# Editing a nanobody against a bacterial NUDIX hydrolase

A lysine stands on a charged helix of the target, a bacterial NUDIX hydrolase, with an arginine and several glutamates for neighbors and loops close by. The binder is a nanobody, numbered sequentially along its chain. All structures and binding outcomes here are computed rather than measured.

Target sequence: MYIAAYLVLIKDGKILLSKRKDTGYQDGNFSLVSGHFDGAETAKQCIIREAKEEANIKLTLDATNEVHVLHQLCPDKEYMGVFLKTDYWSGTIENLKPDKCDELTWFDLDNLPSNMVPEISSALENIKNGIFYSEFGW

Starting nanobody: QVQLVETGGGLVQAGGSLRLSCATSGFTSNIFFSGWYRQAPGKERELVASIFYNGRKNYADSVKGRFTISRDNAKNTISLEMNSLKPDDTAVYYCNIEPFTDVDADNWGQGTQVTVSS

Structure prediction before any mutation:
């Protein structure tokens, strides 16, 4: 079982998406800034670290809150994904992991790209509807 | 009040080594991110090495394999081991840290000069 954290970053009605590249899963499709827990860290700590490391985004513990949990079954893996939204952030967004991310791009929340990672698209819809917990791939 | 004191710079021949040290004080919360930066005359300050609270490290391509960042939480110090130094590494080196709770902790020390002669 793996645990990952996902960043729901919204500015002026747009959400920041991350296009997967050379990861072996859903490459060419848009997901979120995210990563596996390193162990001995909370979901907030994890996403703060991943945001800085992948995108040069500075988050804080007090402005960052859990908004959704996704329980996902893949063919060979089981995941718990924690989705966190932030009220305040800073930094100049840069693609700091170009070997695994093709682009970091803002999209209108009402006009997401057609090539979304399916479980991420599902989670974002549930977040919009105020649903805290969902299951995907069961 | 957060204070940062960089030491360990100096003049060294190309191919040589230096170890920089950064003493940190005035922090009451756990350090989230520590970085070594450098600034050559007429250029912008750039991040060259970083270490997160959990030990994960990152390096600029220009120093990867030659520089090593480390942190000793008991001594409140951040170190930069610099090997195989090149003239292009000549700069004033600065450390900085970010806590978990404050994204605007932008306090800089005086830095330490590293000069690499050919």
């Amino acid at each position: 079982m793996y645990i990952a954290a996902y960043l729901v970053l919204i500015k002026d009605g747009k959400i920041l998406l991350s296009k997967r590249k050379d990861t072996g899963y859903q490459d060419g499709n848009f997901s979120l800034v995210s990563g596996h827990f390193d162990g001995a860290e909370t979901a907030k700590q994890c996403i703060i670290r991943e945001a800085k490391e992948e995108a040069n985004i500075k988050l804080t513990l007090d402005a960052t809150n859990e908004v959704h949990v996704l329980h996902q079954l893949c063919p060979d893996k089981e995941y718990m994904g924690v989705f966190l939204k932030t009220d305040y952030w800073s930094g100049t967004i840069e693609n700091l992991k170009p070997d695994k991310c093709d682009e970091l791009t803002w999209f209108d929340l009402d006009n997401l790209p057609s090539n979304m990672v399916p479980e991420i698209s599902s989670a974002l819809e549930n977040i919009k509807n105020g649903i805290f917990y969902s299951e995907f791939g069961w | 009040q957060v204070q940062l004191v960089e030491t360990g710079g100096g003049l060294v021949q190309a191919g040589g080594s230096l170890r920089l040290s950064c003493a940190t004080s005035g922090f009451t919360s756990n350090i989230f991110f520590s970085g070594w930066y450098r600034q050559a005359p007429g250029k912008e300050r750039e991040l060259v090495a970083s270490i997160f609270y959990n030990g994960r490290k990152n390096y600029a391509d220009s120093v990867k394999g030659r520089f090593t960042i480390s942190r000793d939480n008991a001594k409140n110090t951040i170190s930069l081991e610099m090997n195989s130094l090149k003239p292009d590494d000549t700069a004033v080196y600065y450390c900085n840290i970010e806590p978990f709770t404050d994204v605007d902790a932008d306090n800089w020390g005086q830095g330490t000069q590293v000069t690499v002669s050919s």

The starting nanobody, initially the best design so far, cannot be placed on the target with confidence.

## Step 1: F52M, E98G, F100Y

F52M in CDR2, with E98G and F100Y in CDR3, gives a predicted loss. The edits swap a ring for a flexible chain, remove a charge and add a hydroxyl. Neither design has a reliable pose, so contacts cannot explain the result.

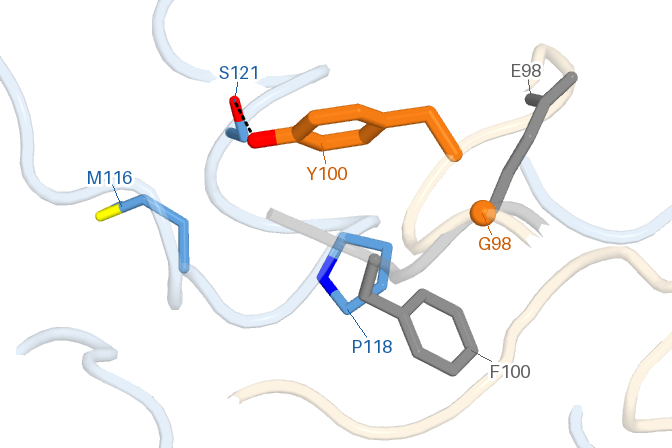
F100Y and E98G near target Met116, Pro118 and Ser121, with the old binder overlaid on the new pose, old side chains gray, new ones orange and target residues blue. These views use one predicted model apiece and draw its polar contacts as dashes; the discussion ignores those that don't recur across predictions.

## Step 2: F52R, R56H, F100Y

With F52R, R56H and F100Y, computed binding goes down. CDR2's positive charge effectively moves from position 56 to 52, and the nanobody's placement stays uncertain.

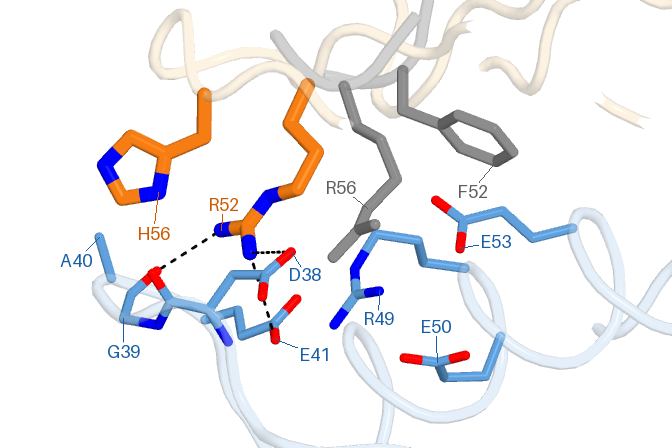
F52R and R56H near target Asp38, Arg49 and Glu53.

## Step 3: F33Y, F100S, D102M

The combination of F33Y, F100S and D102M is inferior by the score. CDR1 gains a hydroxyl while CDR3 gives up a ring and an acid, again without a dependable interface to inspect.

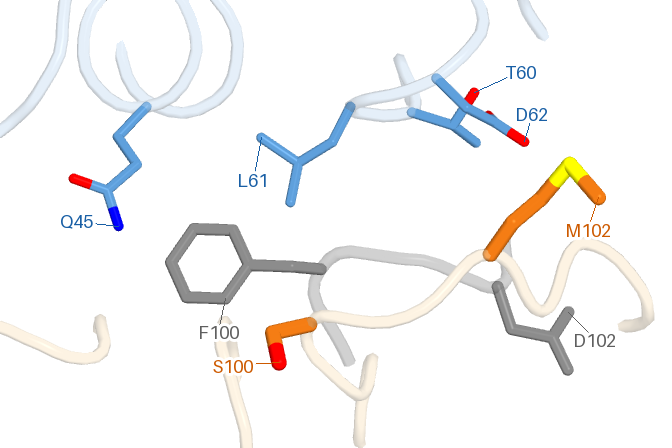
F100S and D102M near target Gln45, Leu61 and Asp62.

## Step 4: F33L, Y53F, N58T

F33L, Y53F and N58T together come out behind in the prediction. These are fairly conservative swaps in CDR1 and CDR2, and the binding mode remains unresolved.

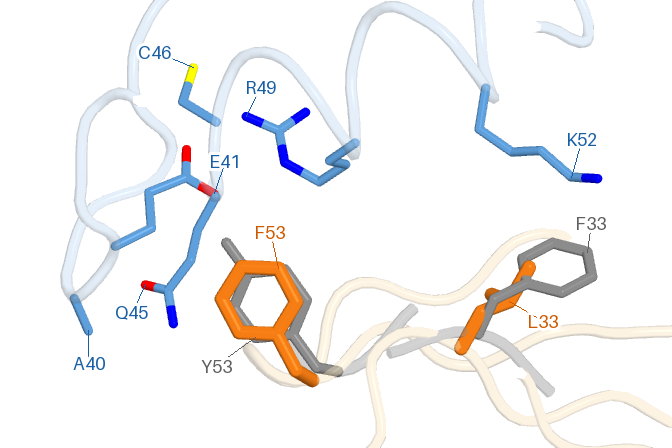
Y53F and F33L near target Glu41, Gln45 and Lys52.

## Step 5: F32Y, Y53F, R56Y

A predicted loss follows F32Y, Y53F and R56Y. A hydroxyl is added in CDR1, another leaves position 53, and an aromatic replaces CDR2's arginine, with no trustworthy pose to show which matters.

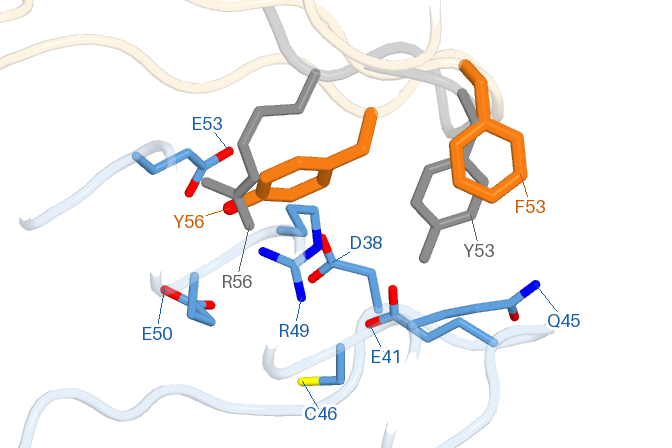
R56Y and Y53F near target Asp38, Glu41 and Glu53.

## Step 6: Y53F, R56Y, N58S

Computed binding goes down with Y53F, R56Y and N58S. CDR2 becomes less polar, but its position on the target is too uncertain to suggest a cause. The starting nanobody is still the best design so far.

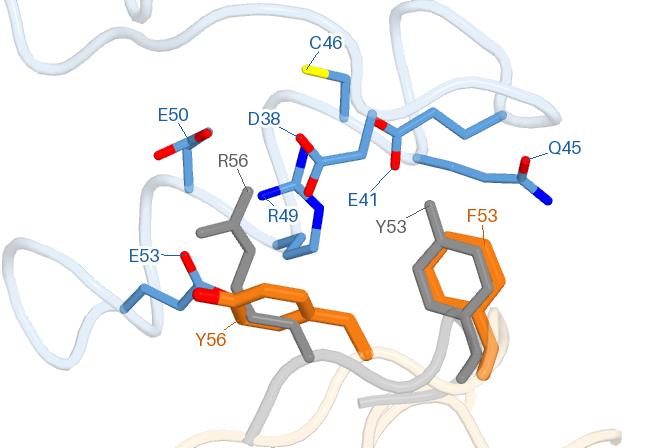
R56Y and Y53F beside target Glu41, Arg49 and Glu53.

## Step 7: T101D, V103G, D104L

T101D, V103G and D104L, all in CDR3, bring a predicted gain and are carried forward. The nanobody now has a credible pose. Its Asp101 rests against target Leu61, although target Asp62 puts a like charge nearby, while Gly103 and Leu104 make no persistent contact.

Glycine allows backbone angles that valine resists, so the loop may fit more easily, but no edit can be credited alone. In this pose, CDR1 and CDR2 meet the charged helix and CDR3 reaches along target Lys58 to Leu61.

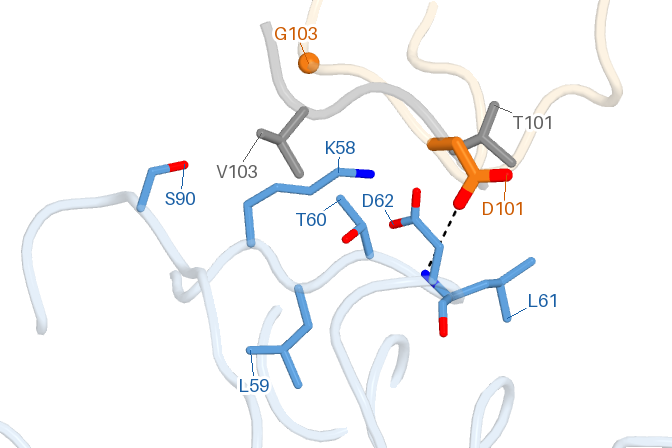
T101D and V103G near target Lys58, Leu61 and Asp62.

## Step 8: F33Q, F52D, Y53R

F33Q, F52D and Y53R come out far behind in the prediction. Beforehand, binder Phe33 lies against target Lys52, Phe52 covers target Arg49 and Lys52, and Tyr53 hydrogen-bonds to target Glu41 while touching Gln45. Afterward there is no reliable pose.

Lysine and arginine have long aliphatic stems that suit an aromatic face. Replacing three rings with polar groups plausibly sacrifices that packing, even though the new charges look complementary.

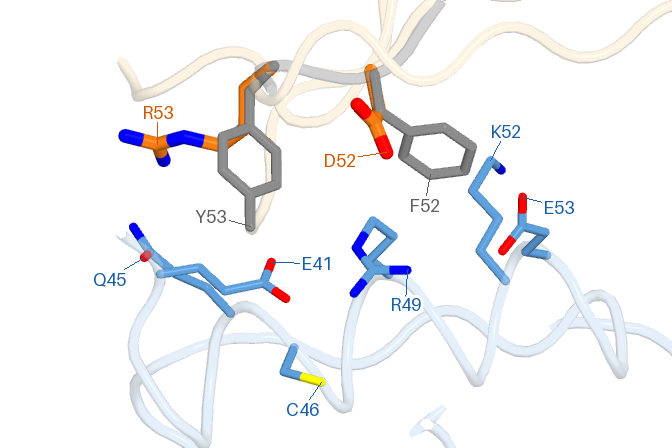
Y53R and F52D overlaid on the earlier pose, near target Glu41, Arg49 and Lys52.

## Step 9: F33Y, Y53L, D102Y

F33Y, Y53L and D102Y produce a large predicted loss, and the pose dissolves. Leucine cannot reproduce binder Tyr53's hydrogen bond to target Glu41, and position 33 adds a hydroxyl where it had met target Lys52. Binder Asp102 had bonded to target Lys58 through its backbone, which tyrosine could do in principle, so the culprit is unclear.

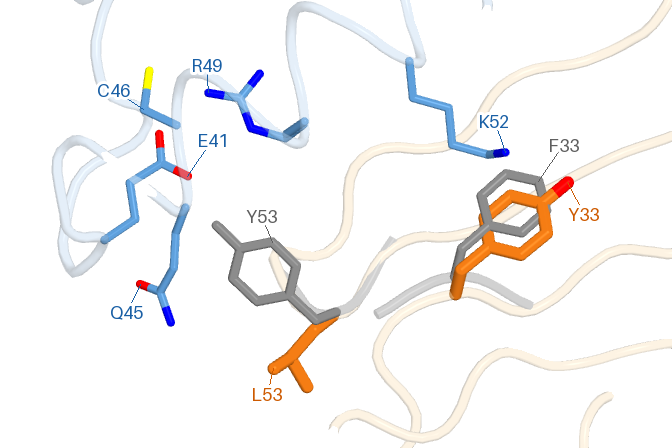
Y53L and F33Y overlaid on the earlier pose, near target Glu41, Gln45 and Lys52.

## Step 10: F33Y, N58S, E98F

Computed binding goes down sharply with F33Y, N58S and E98F. Binder Glu98 had formed salt bridges with target Lys52 and Lys58, and binder Asn58 had hydrogen-bonded to target Glu53. Phenylalanine offers the lysines no countercharge, and serine has less reach than asparagine. Either could explain why the placement becomes uncertain, as could the recurring F33Y.

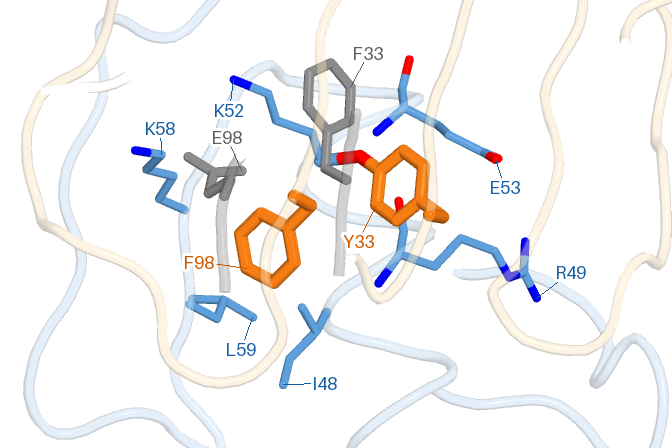
F33Y and E98F near target Lys52, Glu53 and Lys58.

## Step 11: Y53S, F100L, L104D

The variant carrying Y53S, F100L and L104D is far inferior by the score, with no dependable pose. Serine is too short to stand in for binder Tyr53 at target Glu41 and Gln45, and leucine offers target Leu61 less surface than Phe100 did. L104D restores the starting acid at a position without lasting contact, so any effect there is unexplained.

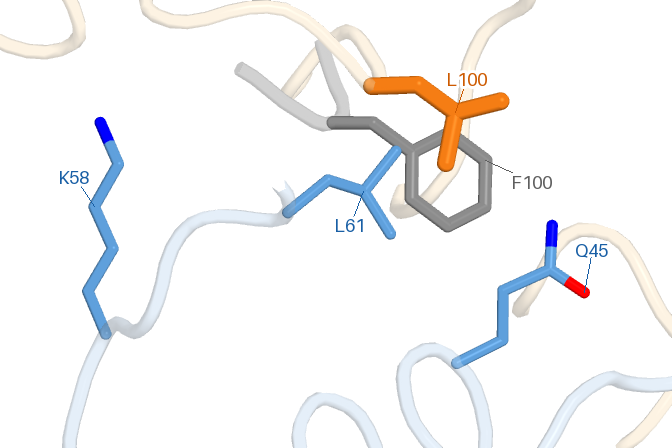
F100L near target Gln45, Lys58 and Leu61.

## Step 12: F33L, F52V, R56I

F33L, F52V and R56I lead to a large predicted loss, and the nanobody no longer settles in one place. Binder Arg56 had made salt bridges with target Asp38 and Glu53, despite the nearby positive charge of Arg49, and isoleucine can make neither. The two rings over target Lys52 also shrink, so both charge pairing and packing probably suffer.

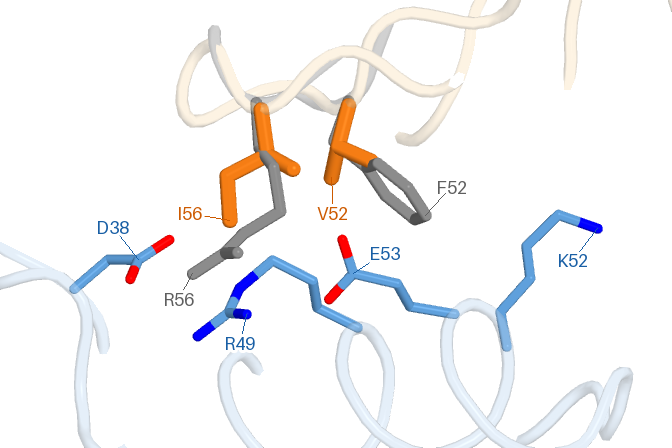
R56I and F52V overlaid on the earlier pose, near target Asp38, Lys52 and Glu53.

## Step 13: E98G, P99R, G103Y

With E98G, P99R and G103Y, the design comes out well behind in the prediction and loses its defined pose. The acid that paired with target Lys52 and Lys58 disappears, and an arginine replaces binder Pro99, whose backbone bonded to Lys58. A more positive CDR3 seems ill suited to those lysines. Replacing both a proline and the non-contacting Gly103 may also reshape the loop.

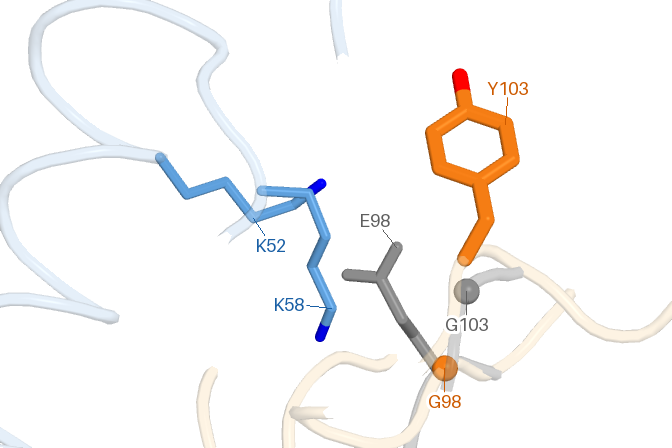
G103Y and E98G overlaid on the earlier pose, near target Lys52 and Lys58.

## Step 14: F32R, F33Y, Y53F

Computed binding goes down steeply with F32R, F33Y and Y53F, leaving no credible pose. Binder Phe32 had nestled against target Ile48, Arg49 and Lys52, where an arginine would face two like charges. Repulsion is a reasonable guess, though a hydroxyl is also added at 33 and the one bonded to target Glu41 is removed.

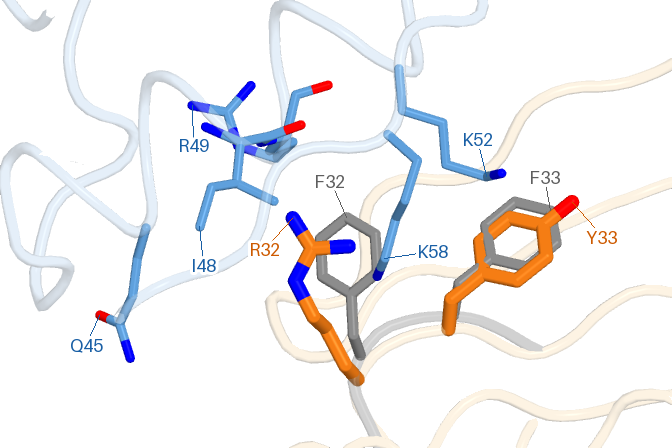
F32R and F33Y overlaid on the earlier pose, near target Ile48, Arg49 and Lys52.

## Step 15: F32N, Y53L, P99I

F32N, Y53L and P99I are together superior by the score and join the best design so far. The edited residues themselves lose contact. Asn32 only grazes target Ile48, Arg49 and Lys52, Leu53 lets go of Glu41 and Gln45, and Ile99 brushes Lys58 without the former backbone bond.

Elsewhere, binder Phe100 now reaches target Gln45 and Ile48, perhaps using room vacated by Phe32. Binder Glu98 gains packing on target Lys52 but loses its salt bridge to Lys58, and Arg56 stops leaning on target Arg49. The benefit may lie in this resettling. Evidently Tyr53's hydrogen bond is dispensable here, which cautions against blaming it for earlier losses.

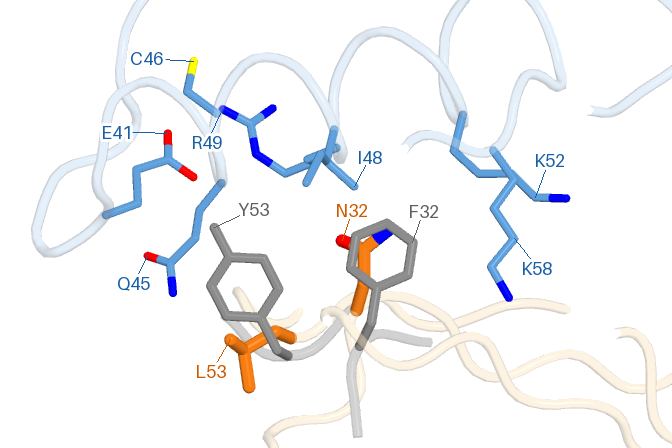
F32N and Y53L near target Glu41, Gln45, Ile48 and Lys52.

## Step 16: N32T, F33Y, F100V

N32T, F33Y and F100V amount to a predicted loss. Thr32 loses the light touch that asparagine had, while Tyr33 still lies against target Lys52. Val100 keeps target Leu61 but no longer reaches Gln45 or Ile48, making the smaller side chain a likely contributor. Binder Asn54 gains a hydrogen bond to target Glu41 and Arg56 returns to Arg49, apparently without compensating.

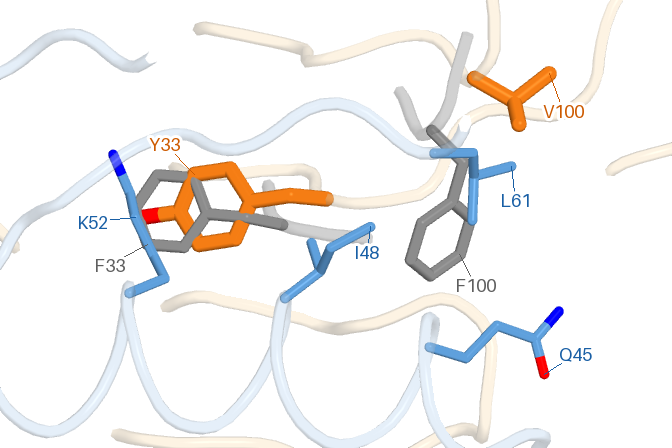
F100V and F33Y near target Gln45, Ile48, Lys52 and Leu61.

## Step 17: I99P

I99P alone gives a large predicted gain and is kept. The restored proline only skims target Lys58, as isoleucine did, but its neighbors change. Binder Phe100 makes a backbone-to-backbone hydrogen bond with target Leu61, and Asp101 both rests on Leu61 and bonds to its backbone. Binder Asp102 gives up a salt bridge with target Lys58, and Leu104 leaves Thr60.

Proline restricts the backbone, so it probably holds CDR3 in a shape that matches this target loop. The result also suggests that step 15 gained in spite of P99I.

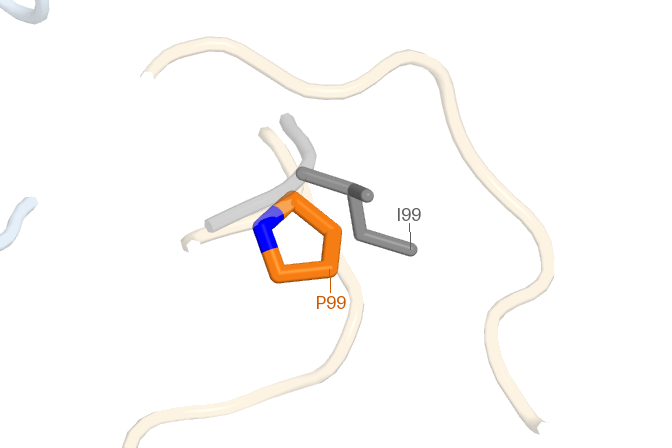
I99P, with no target residue close enough to be drawn.

## The final design

The step 17 design is the best overall, far ahead of the start in the prediction, with a moderately confident interface. It carries F32N, Y53L, T101D, V103G and D104L.

Final nanobody: QVQLVETGGGLVQAGGSLRLSCATSGFTSNINFSGWYRQAPGKERELVASIFLNGRKNYADSVKGRFTISRDNAKNTISLEMNSLKPDDTAVYYCNIEPFDDGLADNWGQGTQVTVSS

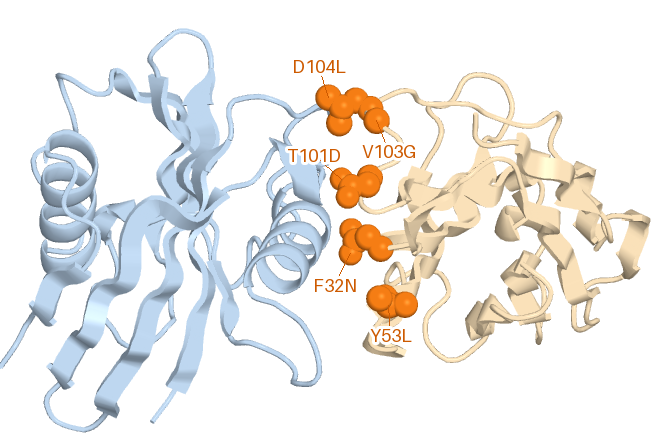
The whole complex, with the target pale blue, the binder pale orange and side chains that differ from the start as orange spheres.

## What the predictions favor

On the helix, the predictions favor aromatic packing edged by complementary charge. Binder Phe33 and Phe52 cover target Lys52, with Phe52 extending to Arg49 and Glu53, and binder Glu98 supplies Lys52's countercharge. Binder Arg56 bridges target Asp38 and Glu53, supported by hydrogen bonds from Asn54 and Asn58 respectively. Positions 32 and 53 need not be aromatic.

In CDR3, the clearest preference is proline at 99, the only residue tested alone. A large ring at 100 spans target Gln45, Ile48 and Leu61, and Asp101 bonds to the backbone of Leu61 and Asp62 despite the like charge. The backbones of binder Gly103 and Ala105 bond to target Lys58, while hydrophobic Leu104 lies against Lys58, Tyr88, Trp89 and Ser90.

The predictions argue against replacing Pro99 and, more tentatively because these edits came in groups, against changing the rings at 33, 52 and 100, removing the charges at 56 and 98, or adding positive charge opposite the target's lysines.